The target is HY844_02720, a nucleoid-associated protein from Candidatus Berkelbacteria. The site is a face of beta strands bordered by loops and helices, where acidic side chains lie among small polar and hydrophobic ones.

Target sequence: MAVPNFGQMKELYALQKKAKQLQKELKDMEIEAVSTGGEVTVVVSGEMKMVSVDINPEYLNTENKTKLENAIKDAVGQAMGRAQTESATRMQPLLKDMNLPGM

Starting nanobody: EVQLVESGGGLVQPGGSLRLSCAASGFSLSSYYQSWVRQAPGKGLEWIGRIRYNEHTLYNPSLKSLVTISRDNSKNTLYLQMNSLRAEDTATYYCAREKPVGNRRDYREIVADYWGQGTTVTVSS

Computed backbone of the complex, before any changes:
């Protein structure tokens, strides 16, 4: 009959603390991306929430509607991709710590 | 002629505060992005932060709690407020004009077309 030991409980508590710190880091993280032509800049959080959109005023006209729409898709796509990569990179050490006892 | 002129540098004691100014001429600050950048003696350039068209700012995470960038468009002047200064903040401080570019992989990458001559801040007892 296996009973939990103090060392296992201590490691679990430490892991929970690390996970909470990671969540805070991702929430506070800001990732900037600029469309290829420089028309739109977006910032997203590490949680992939939009923080800001900034548009070059030169493109705020009817003649540039399609270009601007494509630039928005481009900048948002880049920002979300970077946020996903950064989140995964930050998560790797935590995932390894979760698996240490089972190695 | 595009010019950026920094001012407000000088000697300050540790723990002190200082506000740097960057007067722009030949263009409107509201039509570009701007960055503050510093260079400690014998070191490379360190990006401090950027202000965008809508005045939203992005900072170097290691400096975020110590600095504030702002802009007064009516005076065409950019500001850097620095607090709780330490000896390692001793540097020449530059303002730079940026045009946003695609393919920037690191927000600390500086793509500037005009630079000021810099103003020197010395943090010493």
């Amino acid at each position: 009959m296996a009973v939990p030991n103090f060392g296992q409980m201590k490691e679990l508590y430490a892991l929970q603390k690390k996970a909470k710190q990671l969540q805070k880091e991702l929430k506070d993280m800001e990732i900037e991306a600029v469309s290829t032509g420089g028309e739109v800049t977006v910032v997203v959080s590490g949680e992939m929430k939009m923080v800001s959109v900034d548009i070059n005023p030169e493109y705020l006209n009817t003649e540039n509607k399609t270009k601007l729409e494509n630039a928005i898709k481009d900048a948002v796509g880049q920002a979300m991709g970077r946020a996903q990569t950064e989140s995964a990179t930050r998560m790797q050490p935590l995932l390894k710590d979760m698996n240490l006892p089972g190695m | 002629e595009v010019q950026l002129v920094e001012s407000g540098g000088g000697l300050v004691q540790p723990g002190g505060s200082l506000r740097l100014s960057c007067a722009a001429s030949g263009f409107s600050l509201s039509s570009y992005y701007q960055s503050w950048v510093r260079q400690a003696p014998g070191k490379g350039l360190e990006w401090i932060g950027r202000i965008r068209y809508n005045e939203h700012t992005l900072y170097n995470p290691s400096l975020k709690s110590l600095v504030t960038i702002s802009r007064d468009n009516s005076k065409n002047t950019l500001y850097l407020q620095m607090n709780s200064l330490r000896a390692e903040d001793t540097a020449t401080y530059y303002c730079a004009r940026e045009k946003p570019v695609g393919n920037r992989r690191d927000y600390r990458e500086i793509v500037a077309d005009y630079w000021g001559q810099g103003t020197t801040v010395t943090v010493s007892s």

All structures and binding outcomes here are computed predictions, with nothing measured in an assay. Numbering runs sequentially along each chain and follows no antibody scheme.

At the start, the binder's CDR2 loop makes most of the contacts, notably with target E32 and D54, while CDR1 and CDR3 supply the rest. Each variant is made from the best design so far, the incumbent, and its mutations are kept only if it beats that design.

Does Y33→K/V101→G make this binder stickier to the target? No, it is predicted to be less sticky. In CDR1, Y33 hydrogen-bonds to target T41 and D54 and rests against D54, whereas V101 in CDR3 only grazes target V34 and S35. Lysine might seem a natural partner for aspartate, but it lacks the ring's flat packing surface. The variant cannot be placed reliably on the target, so blaming the lost ring is only an inference.

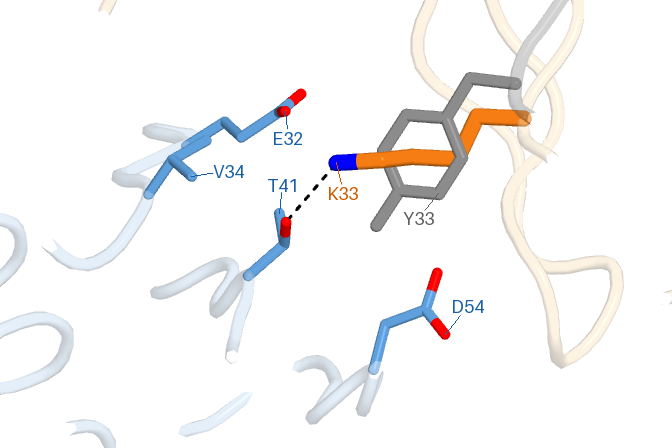
Y33→K is shown near target E32, V34, T41 and D54, with the old side chain gray, the new one orange and target residues blue. Only one of the repeated predictions is pictured each time, with dashes for its possible hydrogen bonds; the text follows the consensus of the predictions, so the two can differ.

What is the expected binding outcome of R50→S/Y53→N/L58→Y? Probably greatly diminished binding. All three sit in CDR2: R50 forms a salt bridge with target E32, Y53 lies along target D54 through P57, and L58 leans on target E30 and E32. No dependable arrangement emerges for the variant. Losing a charge, losing a ring and adding bulk could each contribute.

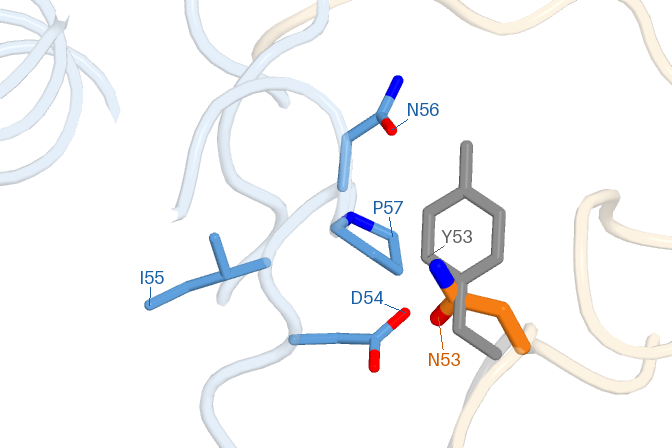
Y53→N is overlaid on the earlier design's pose, beside target D54, I55, N56 and P57.

Briefly, what does H56→N/G102→D do to binding? It impairs it, in the prediction. H56 in CDR2 sits against target S52, and G102 in CDR3 skims target V34, S35 and T36. Aspartate brings negative charge toward an acidic site and restricts the backbone more than glycine, while asparagine removes a ring. Either could matter, but the variant's structure is too uncertain to say.

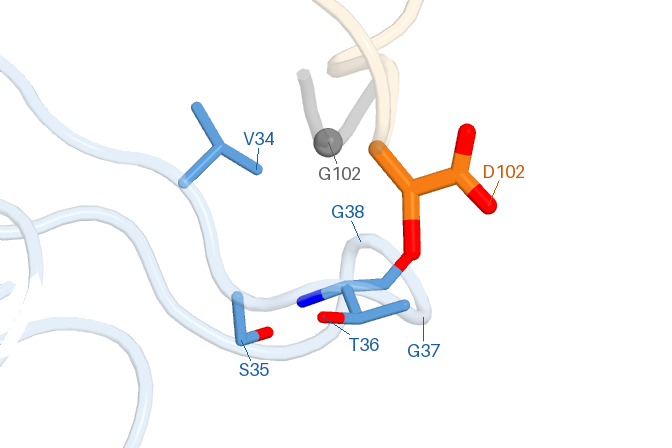
G102→D is shown beside the target stretch from V34 to G38.

Does V101→A/R104→L make the binder stickier? No, less sticky, as modelled. Alanine trims a marginal contact, but R104 in CDR3 has a salt bridge to target E32 and a hydrogen bond from its backbone to target R82. Leucine cannot pair with a carboxylate, which is a plausible cost, though there is no trustworthy complex to confirm it.

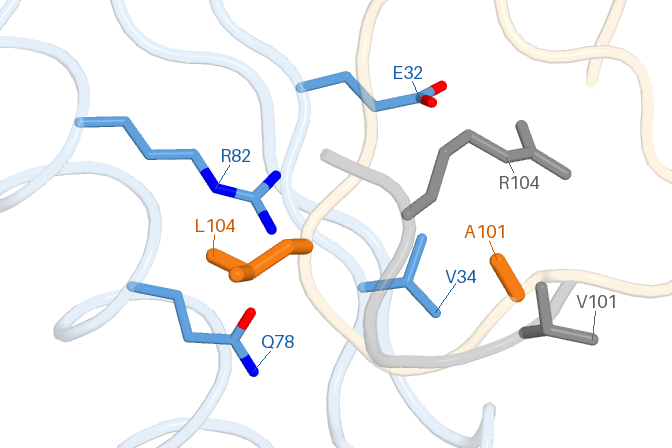
R104→L and V101→A are overlaid on the earlier design's pose, near target E32, V34, Q78 and R82.

What should we expect of R105→S? Probably unchanged binding. This CDR3 arginine only brushes target R82, and the serine makes no lasting contact. Removing a positive charge near another might sound helpful, but the two apparently interact too little for it to matter. The starting design remains the incumbent.

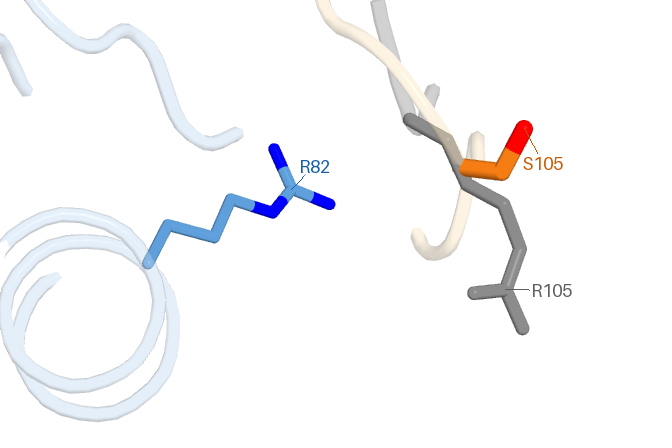
R105→S is shown near target R82.

And N103→G/R105→G, in brief? It improves predicted binding, and this variant becomes the incumbent. Binder position 103 has no stable contact before or after, and position 105 still just grazes target R82, so the contacts do not explain the gain. Glycine allows backbone angles that other residues disfavor, and it may let CDR3 settle more comfortably.

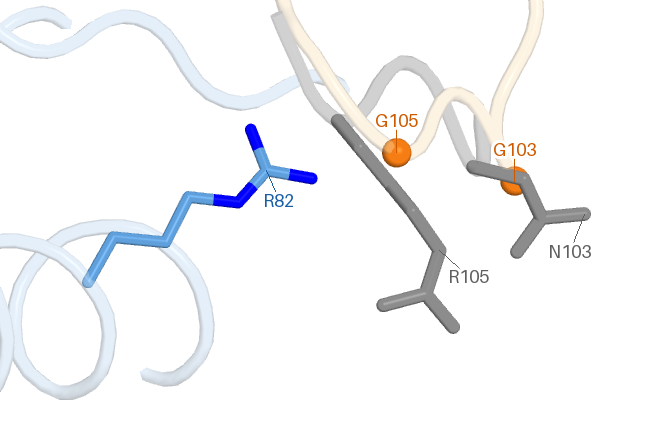
N103→G and R105→G are shown with target R82.

Is the binder stickier with H56→F/V101→Y? No, it is predicted to be far less sticky. The histidine against target S52 loses its polar nitrogens, and the valine at the edge of target V34 and S35 becomes a large aromatic residue. Crowding beside that target loop is one possibility, but the variant finds no convincing placement and the two effects cannot be separated.

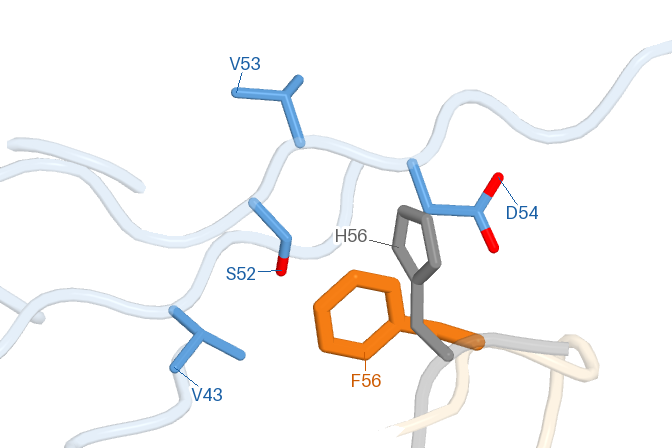
H56→F is shown with target V43, S52, V53 and D54.

What is the expected outcome of L58→N/G102→M/R104→Q? Probably much weaker binding. In the incumbent, L58 rests on target E30 and E32, G102 skirts target V34 through T36, and R104 reaches target R82 through its backbone. The variant's position is uncertain. It may suffer from a polar amide replacing leucine's greasy surface, or from methionine needing room that glycine does not.

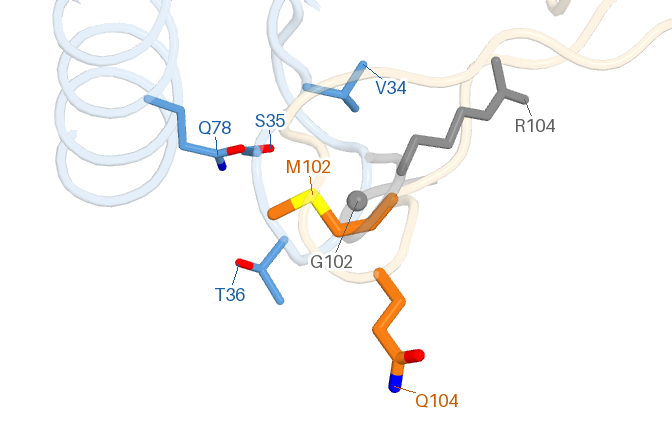
G102→M and R104→Q are shown near target V34, S35, T36 and Q78.

In short, how does R52→L affect binding? It improves it, by computation, and gives a new incumbent. In CDR2, R52 has a salt bridge to target E32 and a hydrogen bond to target S52. Leucine surrenders both and settles against target D54.

Its neighbors gain, however: binder N54 now hydrogen-bonds to target S52, binder H56 bonds to target E30, and binder L58 reaches target V43. A reasonable inference is that the long arginine keeps the rest of CDR2 from seating well, and that its charge is dispensable with binder R50 already serving E32.

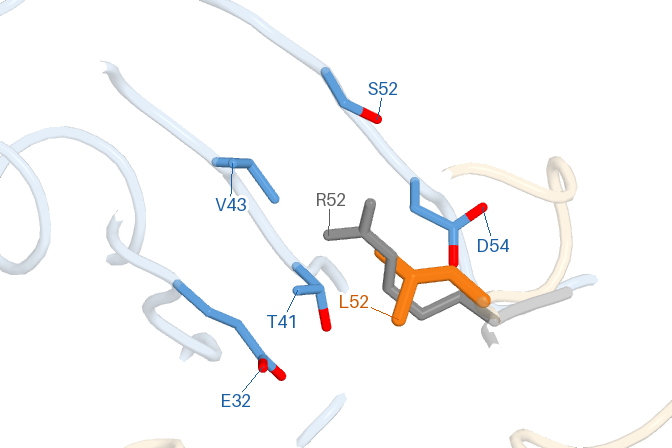
R52→L is shown among target E32, T41, V43, S52 and D54.

Does H56→V/L58→D make the binder stickier? No, far less sticky in the prediction, with no reliable bound structure. H56 hydrogen-bonds to target E30 and touches V43 and S52, while L58 covers target E32 and V43. Valine cannot make that hydrogen bond, and aspartate would put a negative charge against a glutamate and a hydrophobic side chain. Both are plausible penalties.

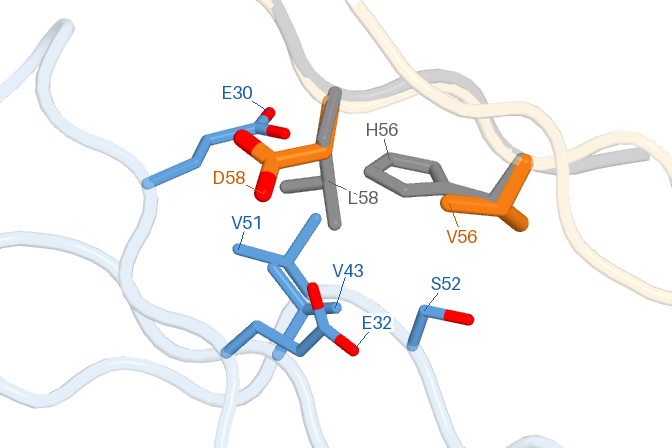
H56→V and L58→D are overlaid on the earlier design's pose, with target E30, E32, V43, V51 and S52.

What binding outcome is expected from L52→H/Y53→R/G105→I? Probably improved binding, and all three mutations pass into the incumbent. H52 trades leucine's contact with target D54 for a hydrogen bond and packing with target E32. R53 still lies along target D54, N56 and P57; it loses tyrosine's contact with I55 and the backbone hydrogen bond to D54, but adds a salt bridge to D54. I105, like the glycine, hardly meets target R82.

Nearby, binder Y33 gains packing against target T41, and binder N54 loses a side-chain hydrogen bond to D54. Giving each central acid a new polar partner may explain the gain, though no single mutation can claim it.

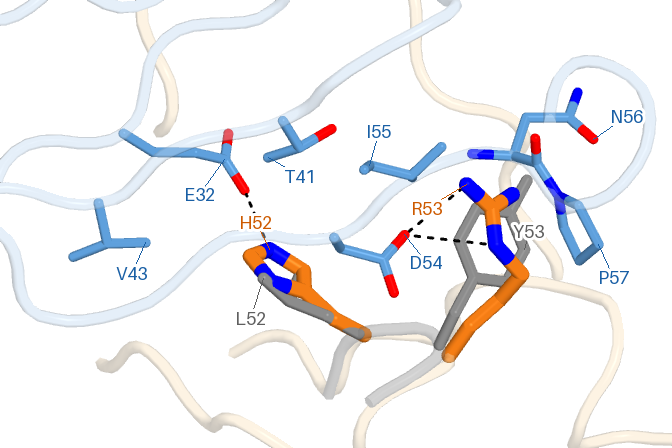
Y53→R and L52→H are shown with target E32, T41, V43 and D54 through P57.

Briefly, Y33→F/G103→N/I105→D and binding? No appreciable effect is predicted, so the incumbent stays. F33 keeps the ring against target T41 and D54 but loses the hydroxyl's hydrogen bonds. In this incumbent the G103 backbone bonds to target R82, whereas N103 merely brushes target V34 and T36, and D105 has no steady partner. Binder R53 gains a backbone hydrogen bond to D54. The ring at 33 may matter more than its hydroxyl, although offsetting effects are possible.

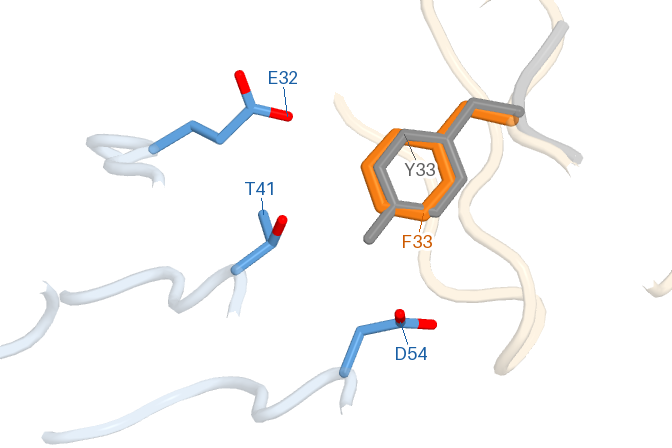
Y33→F is shown with target E32, T41 and D54.

Does H52→R make the binder stickier? No, it is computed to be far less sticky. Arginine still lies against target E32 and replaces histidine's hydrogen bond with a salt bridge, which looks attractive on paper. Yet binder Y33 loses its packing with target T41, and binder N54 loses its backbone hydrogen bond to target D54. As with the earlier leucine, a single mutation suggests that arginine here makes its ion pair at its neighbors' expense.

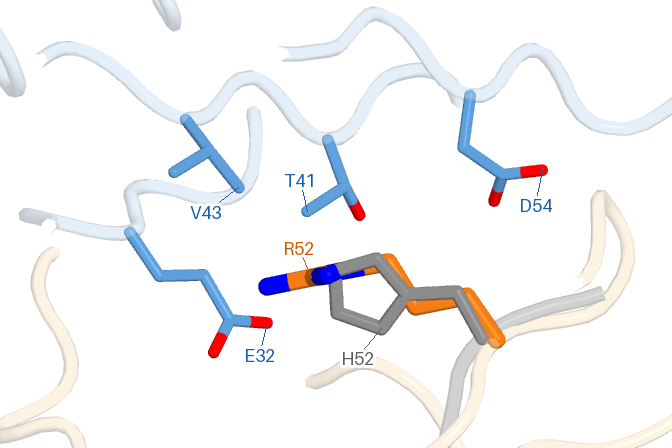
H52→R is shown among target E32, T41, V43 and D54.

What is the expected result of H56→F/Y107→R? Probably little change in binding. F56 gives up the hydrogen bond to target E30 but spreads across E30, V43, V51 and S52. In CDR3, position 107 exchanges packing against target E32 for a hydrogen bond to the E30 backbone, and the binder's framework residue K64 loses its bond to the backbone of target D28.

Gains and losses seem to cancel. Since phenylalanine is tolerated here, the drop with H56→F/V101→Y may owe more to the tyrosine, or to that design's different surroundings.

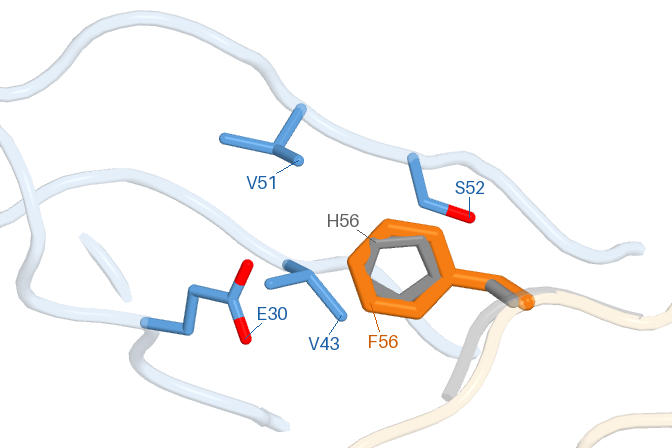
H56→F is shown against target E30, V43, V51 and S52.

Put simply, what does G103→H do? It has essentially no effect on predicted binding. The glycine's backbone hydrogen bond to target R82 disappears, and the histidine leans on target T36 instead. This looks like an even trade at the rim of the site, and the incumbent keeps its glycine.

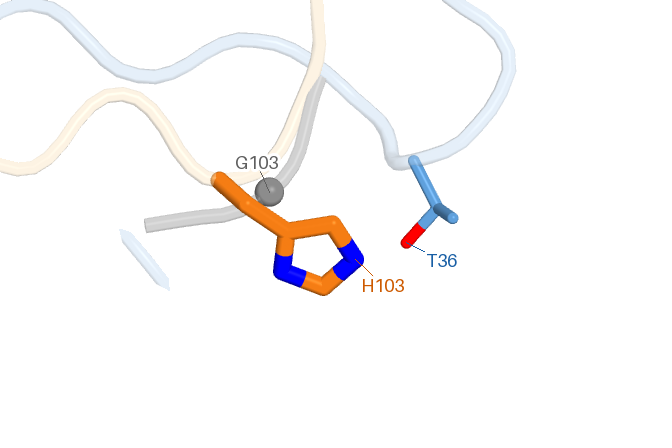
G103→H is shown beside target T36.

Does R50→Y/R53→F/R104→Q give a stickier binder? No, a much less sticky one is predicted. Y50 hydrogen-bonds to and touches target E32, and F53 lies along target D54, N56 and P57 with a backbone bond to D54, but the salt bridges to both acids are gone. Q104 loses only a faint contact with target R82. Binder H52 also shifts its packing from E32 to D54, and binder Y33 no longer rests on T41 or D54. Stripping three positive charges from a binder facing an acidic surface is the likely problem, with each one's share unknown.

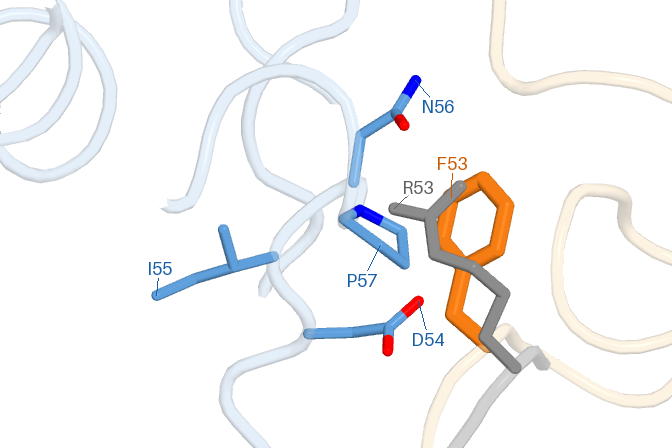
R53→F is shown along target D54, I55, N56 and P57.

What is the expected binding outcome of Y33→F/R53→Y/H56→Y? Probably unchanged binding, which leaves the incumbent in place. F33 retains only its packing with target T41. Y53 loses the salt bridge to target D54 but bonds to it through the backbone and adds a hydrogen bond to target N56. Y56 preserves the bond to target E30 and extends its packing to E30 and V51, while binder K64 lets go of target D28. The broader aromatic contact and new hydrogen bonds may make up for the losses.

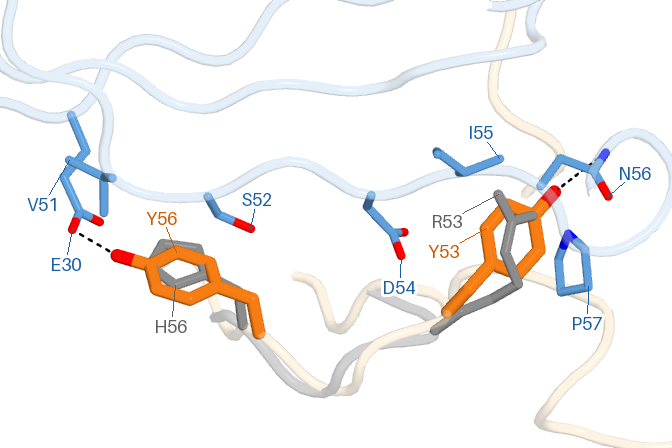
R53→Y and H56→Y are shown with target E30, V51, S52 and D54 through P57.

The best design overall is therefore the one carrying R52→H/Y53→R/N103→G/R105→I relative to the start. It is predicted to bind far better than the starting nanobody, and its interface is modelled with confidence.

Final nanobody: EVQLVESGGGLVQPGGSLRLSCAASGFSLSSYYQSWVRQAPGKGLEWIGRIHRNEHTLYNPSLKSLVTISRDNSKNTLYLQMNSLRAEDTATYYCAREKPVGGRIDYREIVADYWGQGTTVTVSS

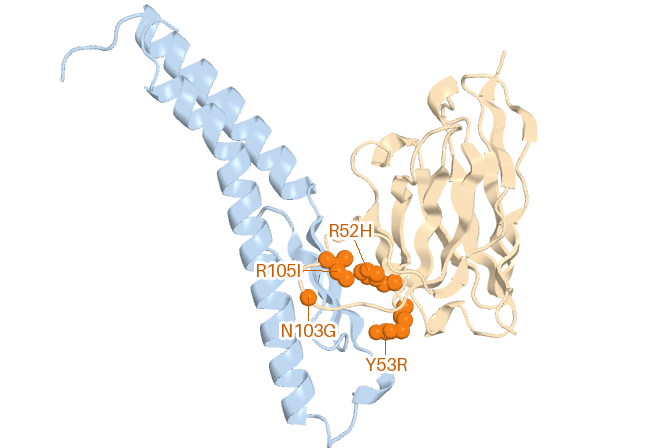
The whole final complex is shown with the target pale blue, the binder pale orange and the side chains that differ from the start as orange spheres.

So what does this target want from a binder? The predictions favor a CDR2 seated across the strands, with partners for target E32 and D54. That means arginine at binder position 50 for E32, and asparagine at 54 to hydrogen-bond along target S52, V53 and D54. Position 53 suits a large side chain that can both pack and bond, arginine or tyrosine, while 52 does better with histidine or leucine than with arginine.

Around this core, the predictions favor an aromatic ring at 33 over target T41, a ring at 56 over target V43 and S52, and leucine at 58 against target E32 and V43, though these preferences come from combined mutations. CDR3 touches the edge of the site through P100, G103 and Y107, and tolerates several residues at 103 and 105.

The clearest thing to avoid is arginine at 52, salt bridge notwithstanding. The predictions also disfavor combinations that remove R50, put lysine at 33, or replace the ring at 56 with a small side chain, and every variant altering L58, V101, G102 or R104 fares worse, always alongside other mutations. On this surface, a side chain is best judged by its own contacts together with those it lets its neighbors make.